Designing a minibinder for an MPN domain-containing protein from Paenibacillus rigui

The target is an MPN domain-containing protein from Paenibacillus rigui, possibly a single domain of it, with this sequence: MSAAMKDCISISSRLMQQIEQYCIAHLPYEACGLLLGTEAKPQTEMPLFVRRFVGIPNTAANPRRHFVMDPSVFIPYLFVPNPSHESIIGIFHSHPSAPPVPSVEDLQTSWIDVPSHWIVSIQNADQPEWQAYRYEKLHPNESGSLTRFKPLRLITTT

The starting design is a 65-residue minibinder: VEDEDDEEEVLRRLVRLFYKAVREAARYYSEQELIEILKRLARKYRRQGRRDIEEVVREFLEELR

Computed backbone of the complex, before any changes:
Amino acid sequence: MSAAMKDCISISSRLMQQIEQYCIAHLPYEACGLLLGTEAKPQTEMPLFVRRFVGIPNTAANPRRHFVMDPSVFIPYLFVPNPSHESIIGIFHSHPSAPPVPSVEDLQTSWIDVPSHWIVSIQNADQPEWQAYRYEKLHPNESGSLTRFKPLRLITTT
Amino acid sequence: VEDEDDEEEVLRRLVRLFYKAVREAARYYSEQELIEILKRLARKYRRQGRRDIEEVVREFLEELR
């Protein structure tokens, strides 16, 4: 039971719908942003729980296929007072025309140690597809180490 | 008291997040673009009376130079 919970992450269906609408509103571009929640303490066996999201404008040069979170927005957000002690526990982005699988470029993020990376495929906007991943360096003490991804179990709450 | 210790830990976490955020942004933005964003951020927090955060931002600016 406890080992299975470390590979789980919880999110409400209402919040998922809000993120979907945010992503659809940005078509044909990739949307992106932050997922906020309370960091679980290792000894409490509590899964991560996403409580809200913050959409961040995508300023990539090719926004149909890539995302770059606008630093003029996300850097100031890091300094906004934290009214509920929420932490960044995930980064999300959408795939307007691809399945919810990380691209090679997605895996080159500096945010490897964020607990979850979420992809919302809206290639069929009527049936969005969700996956969340943990990213890991194969050899964390070596520069240039390849990044792998492992699916997380999504627990959808009502 | 104990609030002081909590604030110091929060600030250290914030500095780590700042370094990560700036490093990620540096993959896509010029150093000059980042400098201008950080200057505006420092002025914003000075106006808000958050000298602790302003100092973190200005320390980053010095490291870029």
């Amino acid at each position: 039971m406890s080992a299975a919970m470390k590979d789980c992450i919880s999110i409400s269906s209402r919040l998922m719908q809000q993120i979907e609408q945010y992503c659809i509103a940005h078509l044909p571009y990739e949307a992106c942003g932050l997922l906020l929640g309370t960091e679980a303490k290792p000894q409490t066996e509590m899964p991560l729980f996403v409580r809200r999201f913050v959409g961040i404008p995508n300023t990539a040069a090719n926004p149909r296929r890539h995302f770059v979170m606008d630093p003029s927005v996300f850097i100031p957000y890091l300094f906004v007072p934290n009214p509920s002690h929420e932490s960044i526990i995930g980064i999300f982005h959408s795939h307007p025309s691809a399945p919810p699988v990380p691209s090679v470029e997605d895996l080159q993020t500096s945010w490897i140690d964020v607990p979850s990376h979420w992809i919302v495929s809206i290639q069929n906007a009527d049936q969005p597809e969700w996956q969340a991943y943990r990213y890991e360096k194969l050899h964390p003490n070596e520069s240039g180490s390849l990044t792998r991804f492992k699916p997380l179990r999504l627990i959808t709450t009502t | 008291v104990e609030d002081e210790d909590d604030e110091e830990e929060v600030l250290r976490r914030l500095v780590r997040l700042f370094y990560k955020a700036v490093r990620e942004a540096a993959r896509y933005y010029s150093e000059q673009e980042l400098i201008e964003i950080l200057k505006r951020l420092a002025r914003k927090y000075r106006r808000q009376g958050r000298r602790d955060i302003e100092e973190v931002v200005r320390e980053f600016l010095e490291e870029l130079r």

All structures here are computed models, so every effect on binding is a prediction and not a measurement.

What happens with V10→I, an edit in the binder's first helix at a valine that makes no steady contact with the target?

The edit is predicted to be neutral, and the starting design remains the current lead. The isoleucine only grazes the target's H85, probably too lightly for its extra methylene group to matter.

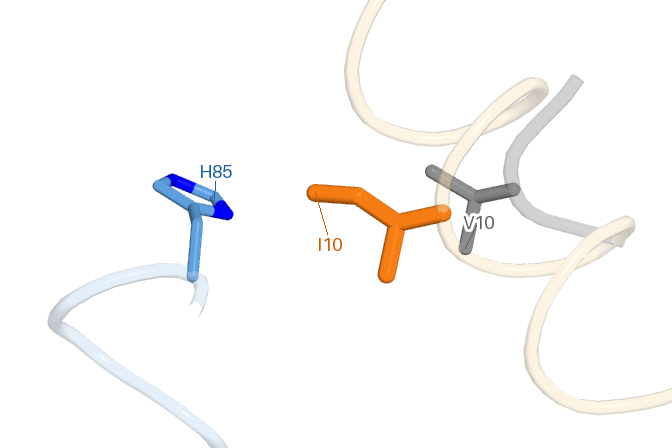
The binder's V10→I edit near the target's H85, with the old side chain in gray, the new one in orange and target residues in blue. These views use one predicted model apiece and draw its polar contacts as dashes; some don't hold up in repeat predictions, and the text doesn't count them.

How does the binder fare with L17→R/R27→K/L41→I? In its first helix, L17 packs against the target's L78, while R27 rests on the target's Q108 and hydrogen-bonds to that residue's backbone. In its second helix, L41 lies against the target's I75 and P76.

This variant ranks better and becomes the current lead, carrying all three edits forward. R17 still touches L78, as the long hydrocarbon stem of an arginine allows. K27 keeps the backbone hydrogen bond but no longer packs on Q108, and I41 has the same partners as the leucine. Elsewhere, the binder's A21 gains contact with the target's I75 and its Y45 with the target's P76, while its R13 loses a salt bridge to the target's E39. A closer nonpolar fit may outweigh that loss, but no single edit can be credited.

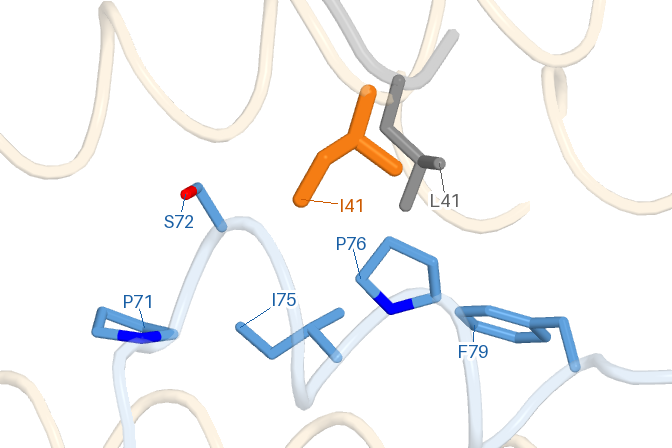
The binder's L41→I edit beside the target's P71, S72, I75, P76 and F79.

What does V10→I do in this new background, where the binder's V10 still has no steady partner on the target?

Again the ranking is about the same, and the edit is not kept. The isoleucine makes no lasting contact either, which suggests that this position lies outside the working interface.

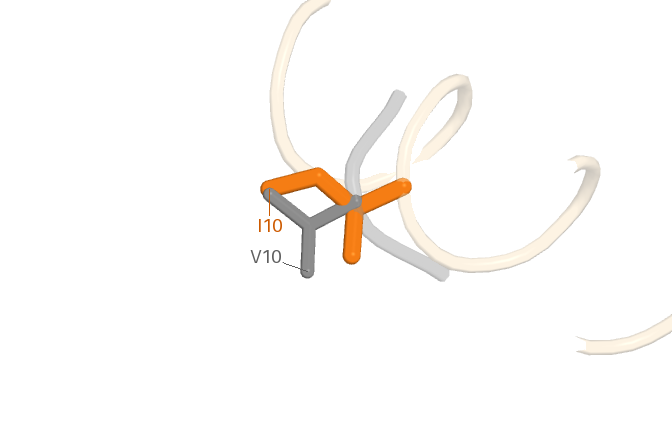
The binder's V10→I edit, with no target residue close enough to be drawn.

What follows from E2→T/I37→P/I41→T? The binder's E2, in its N-terminal loop, has no steady target contact. In its second helix, I37 packs against the target's P71 and S72, and I41 against the target's I75 and P76.

The combination is predicted to be strongly deleterious and is dropped. No reliable bound arrangement emerges, so there are no new contacts to read. Proline lacks the backbone NH that a helix needs, and threonine offers less nonpolar surface than isoleucine. Either could undermine this face of the second helix, though their effects are not separated.

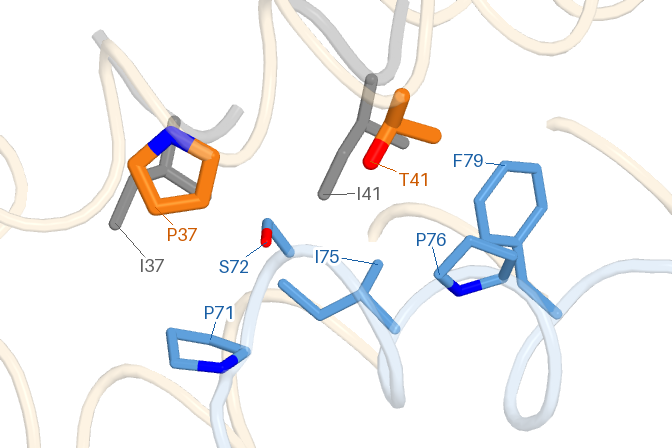
The binder's I41→T and I37→P edits beside the target's P71, S72, I75, P76 and F79.

How does F18→S turn out, given that the binder's F18 reaches from the first helix to the target's I75 and F79?

It ranks far worse, with no trustworthy model of the complex, and the current lead stands. Because the edit comes alone, the loss belongs to this position. A small polar serine presumably cannot cover the hydrophobic surface that the phenyl ring covered.

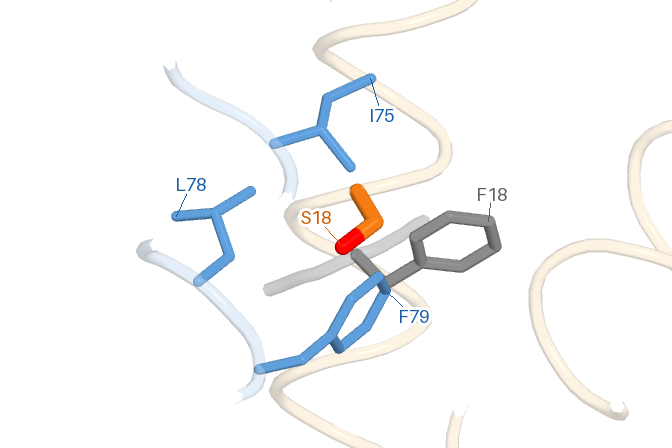
The binder's F18→S edit beside the target's I75, L78 and F79.

What is the effect of E2→H/R17→Y/E24→Y? The binder's E2 has no regular partner, and its R17 leans on the target's L78. Its E24, also in the first helix, packs against the target's S110 and hydrogen-bonds to it, including to its backbone.

The variant is inferior by the score and is set aside. Its placement on the target is uncertain. Two flexible, charged side chains at the interface have become bulky rings, and a tyrosine may be unable to reproduce the glutamate's hydrogen bonds to S110. That is only one possible cause among three edits.

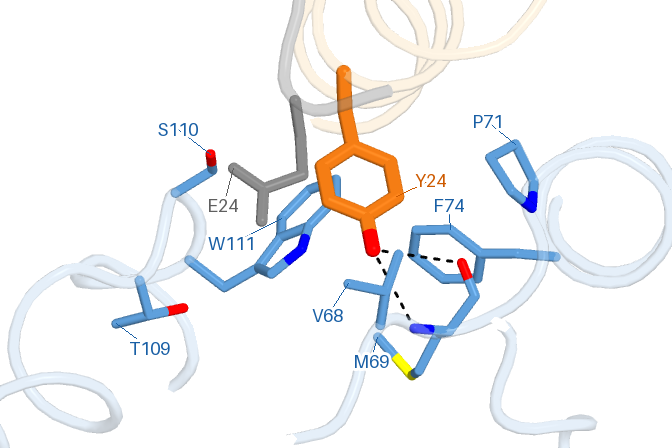
The binder's E24→Y edit among target residues including P71, F74, T109, S110 and W111.

What comes of K20→R, at a lysine in the binder's first helix that lies against the target's W111 and forms a salt bridge with the target's D113?

The edit is predicted to be harmless but no real gain, so the current lead keeps its lysine. Arginine preserves both interactions, and also packs against the target's S110 and hydrogen-bonds to its backbone. Meanwhile the binder's K27 loses its hydrogen bond to the target's Q108. The gain and loss may cancel, and either long, positively charged side chain seems to suit the site.

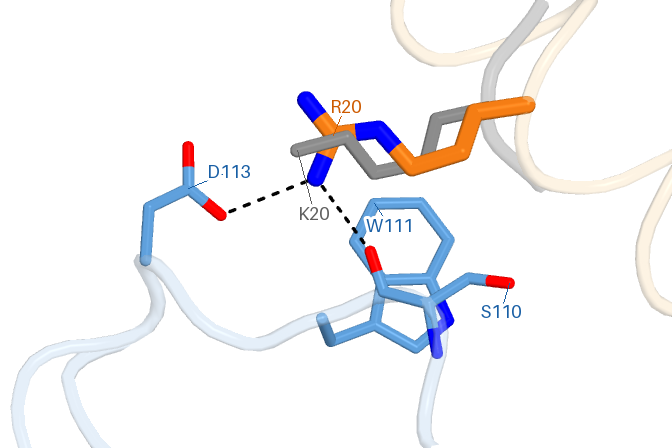
The binder's K20→R edit beside the target's S110, W111 and D113.

Where does A21→M/I41→T/V56→A leave the design? The binder's A21, in the first helix, touches the target's I75 and W111, and its I41 touches the target's I75 and P76. Its V56, in the third helix, has no steady target contact.

The design falls far behind the current lead, and the edits are discarded. The complex is no longer modeled with confidence. Where an alanine already reaches the target, methionine may not have room. However, I41→T also appeared in an earlier poor variant, and shrinking V56 could loosen the binder's own fold, so the blame remains shared.

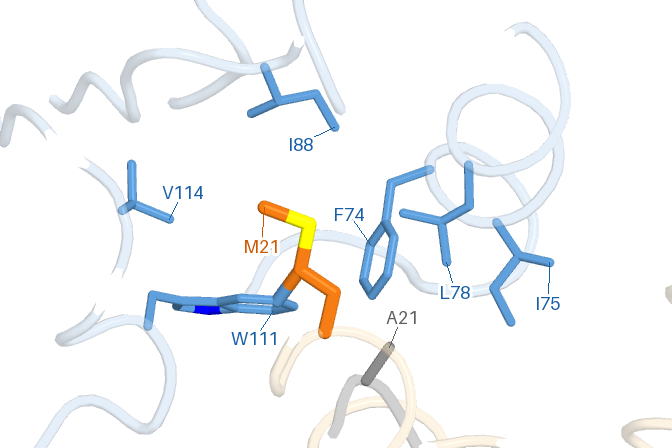
The binder's A21→M edit among the target's F74, I75, L78, I88, W111 and V114.

How does the design respond to L14→M, where the leucine in the binder's first helix packs against the target's F79?

The edit is predicted to be beneficial, and M14 enters the current lead. Methionine touches the same F79, while the binder's E24 and K27 lose their hydrogen bonds to the target backbone at S110 and Q108, respectively. These contacts do not explain the gain. A flexible, sulfur-containing side chain may simply settle better against the aromatic ring.

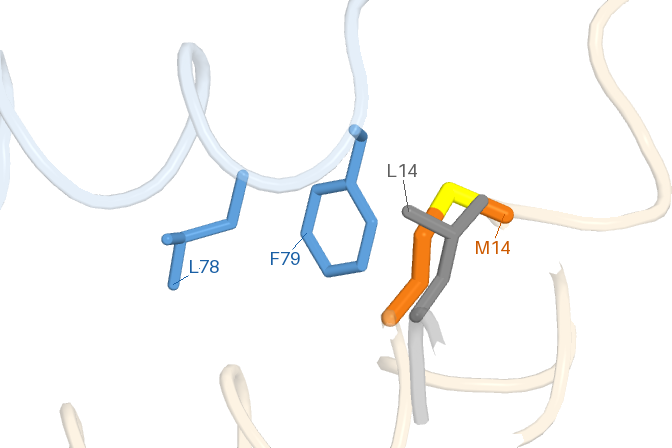
The binder's L14→M edit beside the target's L78 and F79.

What about A21→R/A25→E/Y28→H, all along the binder's first helix? Here A21 touches the target's F74, I75 and W111, A25 touches the target's P71, and Y28 rests on the target's V68.

This set is predicted to be very harmful and is not adopted. No dependable pose is found. The likeliest reading is that two larger, charged side chains are forced against a close, largely nonpolar surface, with a cost in both crowding and lost hydration. The histidine's part cannot be judged from this variant.

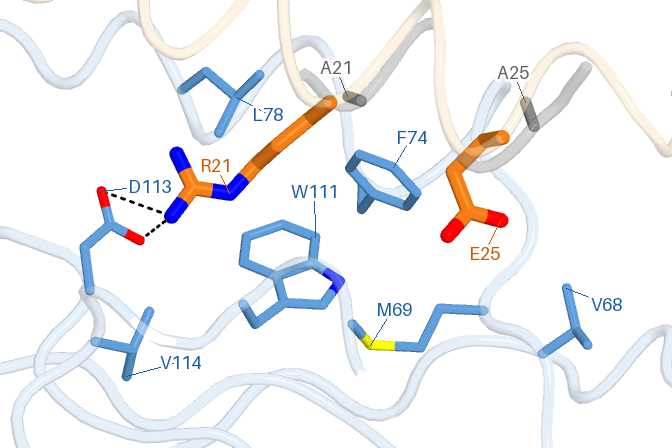
The binder's A21→R and A25→E edits among target residues including V68, F74, L78, W111 and D113.

How does R17→Y/Y29→N/I41→F compare with the current lead? The binder's R17 now packs against the target's L78 and W111. Its Y29, in the loop after the first helix, hydrogen-bonds to the target's T59 and lies on the target's P71. Its I41 still meets the target's I75 and P76.

It ranks much worse, without a credible bound model, and none of the edits is retained. Asparagine is probably too short to do both of the tyrosine's jobs, and the new rings at positions 17 and 41 may crowd their sites. R17→Y has now appeared in two inferior variants, but never alone.

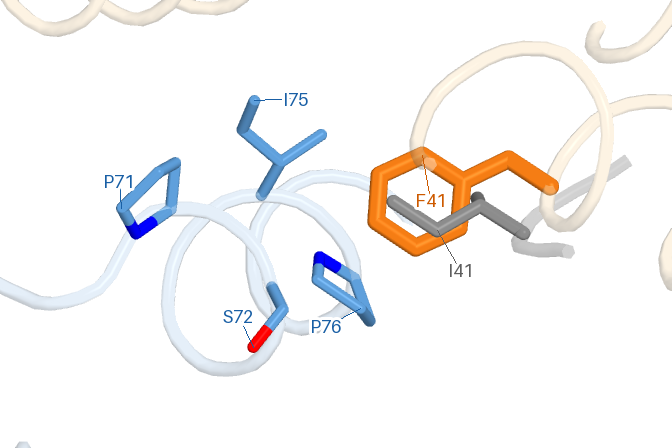
The binder's I41→F edit beside the target's P71, S72, I75 and P76.

What does A25→N do by itself, at the alanine in the binder's first helix that sits against the target's P71?

The predicted effect is severely deleterious, and the alanine stays. Even this modest increase in size leaves the binder with no well-defined position on the target. Asparagine is larger, more polar and less favorable in a helix than alanine, and any of these could matter in close contact with a proline ring. The result also makes A25→E a stronger suspect in its earlier variant.

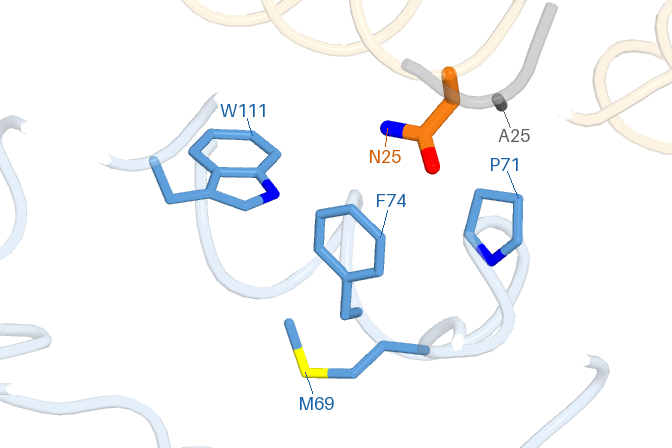
The binder's A25→N edit beside the target's M69, P71, F74 and W111.

What results from A25→V/I37→Q/R50→Y? The binder's A25 touches the target's P71, and its I37 touches the target's S72. Its R50, in the loop between the second and third helices, packs against the target's P81.

By the score this variant is far inferior, so the current lead is unchanged. The modeled pose is again unreliable. Valine is nonpolar, so if position 25 is responsible, limited space would explain valine, asparagine and glutamate alike. The polar glutamine at 37 or the tyrosine at 50 could also contribute.

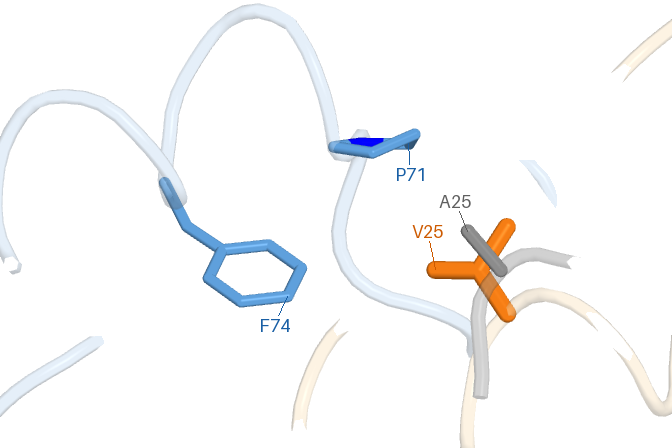
The binder's A25→V edit beside the target's P71 and F74.

How does the binder do with F18→W/A21→V/I37→H? Its F18 packs against the target's I75 and F79, its A21 against the target's F74, I75 and W111, and its I37 against the target's S72.

The variant drops far down the ranking and is rejected, with no convincing complex to inspect. Enlarging two residues on adjacent helical turns, both facing the target's I75, may hold the helix away from the surface, while histidine changes the shape and polarity at 37. Every replacement of A21 has been larger and has ranked far worse, although always alongside other edits.

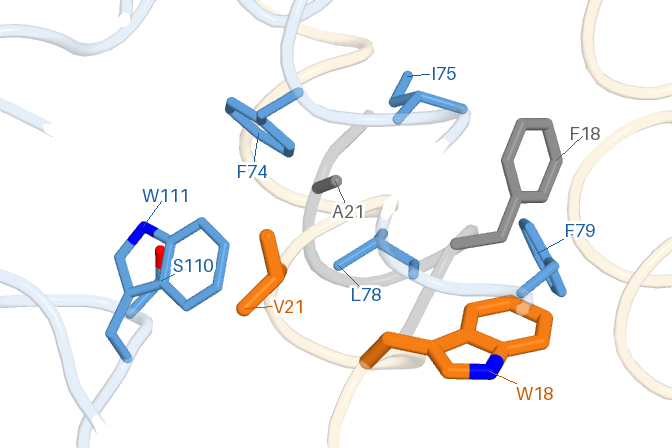
The binder's A21→V and F18→W edits among the target's F74, I75, L78, F79, S110 and W111.

What is the outcome of Y45→Q? This tyrosine in the binder's second helix packs against the target's P76 and F79 and hydrogen-bonds to the backbone of P76.

The edit is predicted to be helpful, and Q45 joins the current lead. Glutamine touches only F79, giving up both interactions with P76, so the contacts do not account for the improvement. Perhaps a slimmer, helix-friendly side chain lets neighboring residues fit better. In any case, more contacts need not mean a better design.

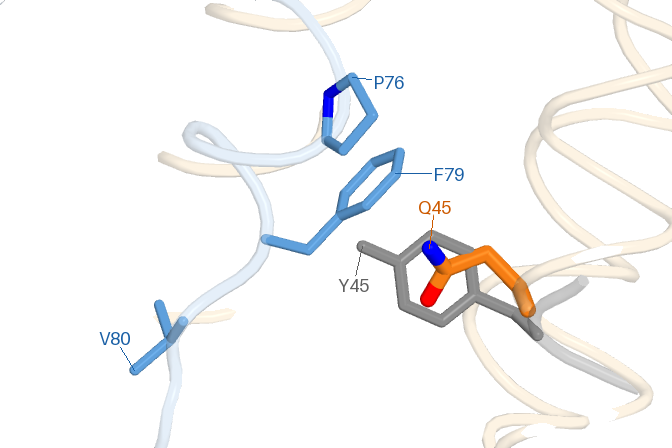
The binder's Y45→Q edit beside the target's P76, F79 and V80.

What happens with Y19→R/Y28→H/V57→I? In the binder's first helix, Y19 has no steady target contact and Y28 rests on the target's V68. In its third helix, V57 only brushes the target's F79.

This variant is superior by the score, and all three edits pass into the current lead. R19 also lacks a steady partner, H28 keeps the contact with V68, and I57 now packs properly against F79. The longer isoleucine may close a gap there, though its share is not isolated. Histidine is evidently tolerated at 28, which points toward the alanine replacements as the trouble in A21→R/A25→E/Y28→H.

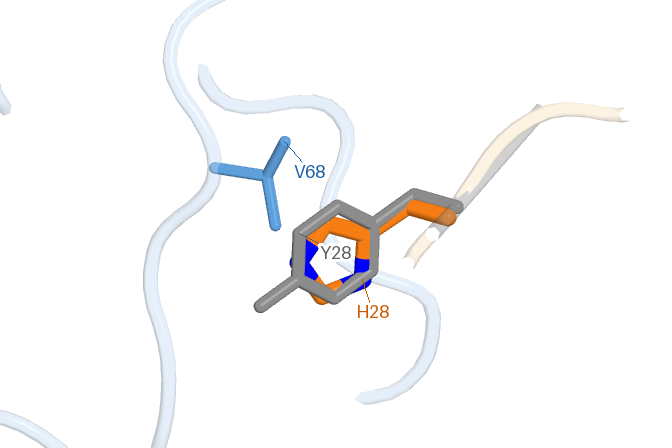
The binder's Y28→H edit beside the target's V68.

That variant is the best overall. It ranks far better than the start, has a confidently predicted interface, and carries L14→M/L17→R/Y19→R/R27→K/Y28→H/L41→I/Y45→Q/V57→I.

Its sequence is: VEDEDDEEEVLRRMVRRFRKAVREAAKHYSEQELIEILKRIARKQRRQGRRDIEEVIREFLEELR

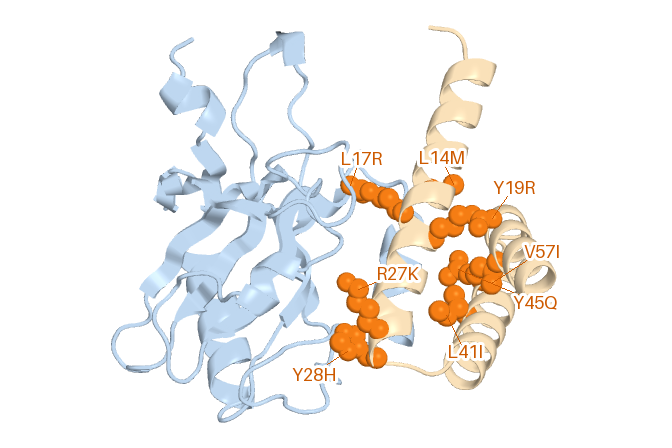
The whole final complex, with the target in pale blue, the binder in pale orange and the side chains that differ from the start as orange spheres.

The predictions favor a binder that fits closely over the target's nonpolar surface at P71, I75, P76, L78 and F79. The target's F79 is met by the binder's M14, F18, I53 and I57, with the binder's R50 hydrogen-bonding to its backbone. A large hydrophobic side chain at binder position 18 is among the best-supported needs, and methionine is preferred to leucine at 14. The binder's I37 and I41 cover the target's P71, S72, I75 and P76, and glutamine is preferred to tyrosine at nearby position 45. Alanine is favored at 25, against the target's P71, and probably at 21, against the target's I75 and W111.

Around this center, the models favor side chains that combine packing with polar character. These are the binder's R17 on the target's L78 and W111, lysine or arginine at 20 for the target's W111 and D113, E24 for the target's S110, and Y29 for the target's T59 and P71. Either histidine or tyrosine at 28 can cover the target's V68.

The predictions argue most directly against a small polar residue at binder position 18 and asparagine at 25. With less certainty, because the edits came in groups, they disfavor any added bulk at 21 or 25, tyrosine at 17 or 24, proline or polar residues at 37, and threonine or phenylalanine at 41.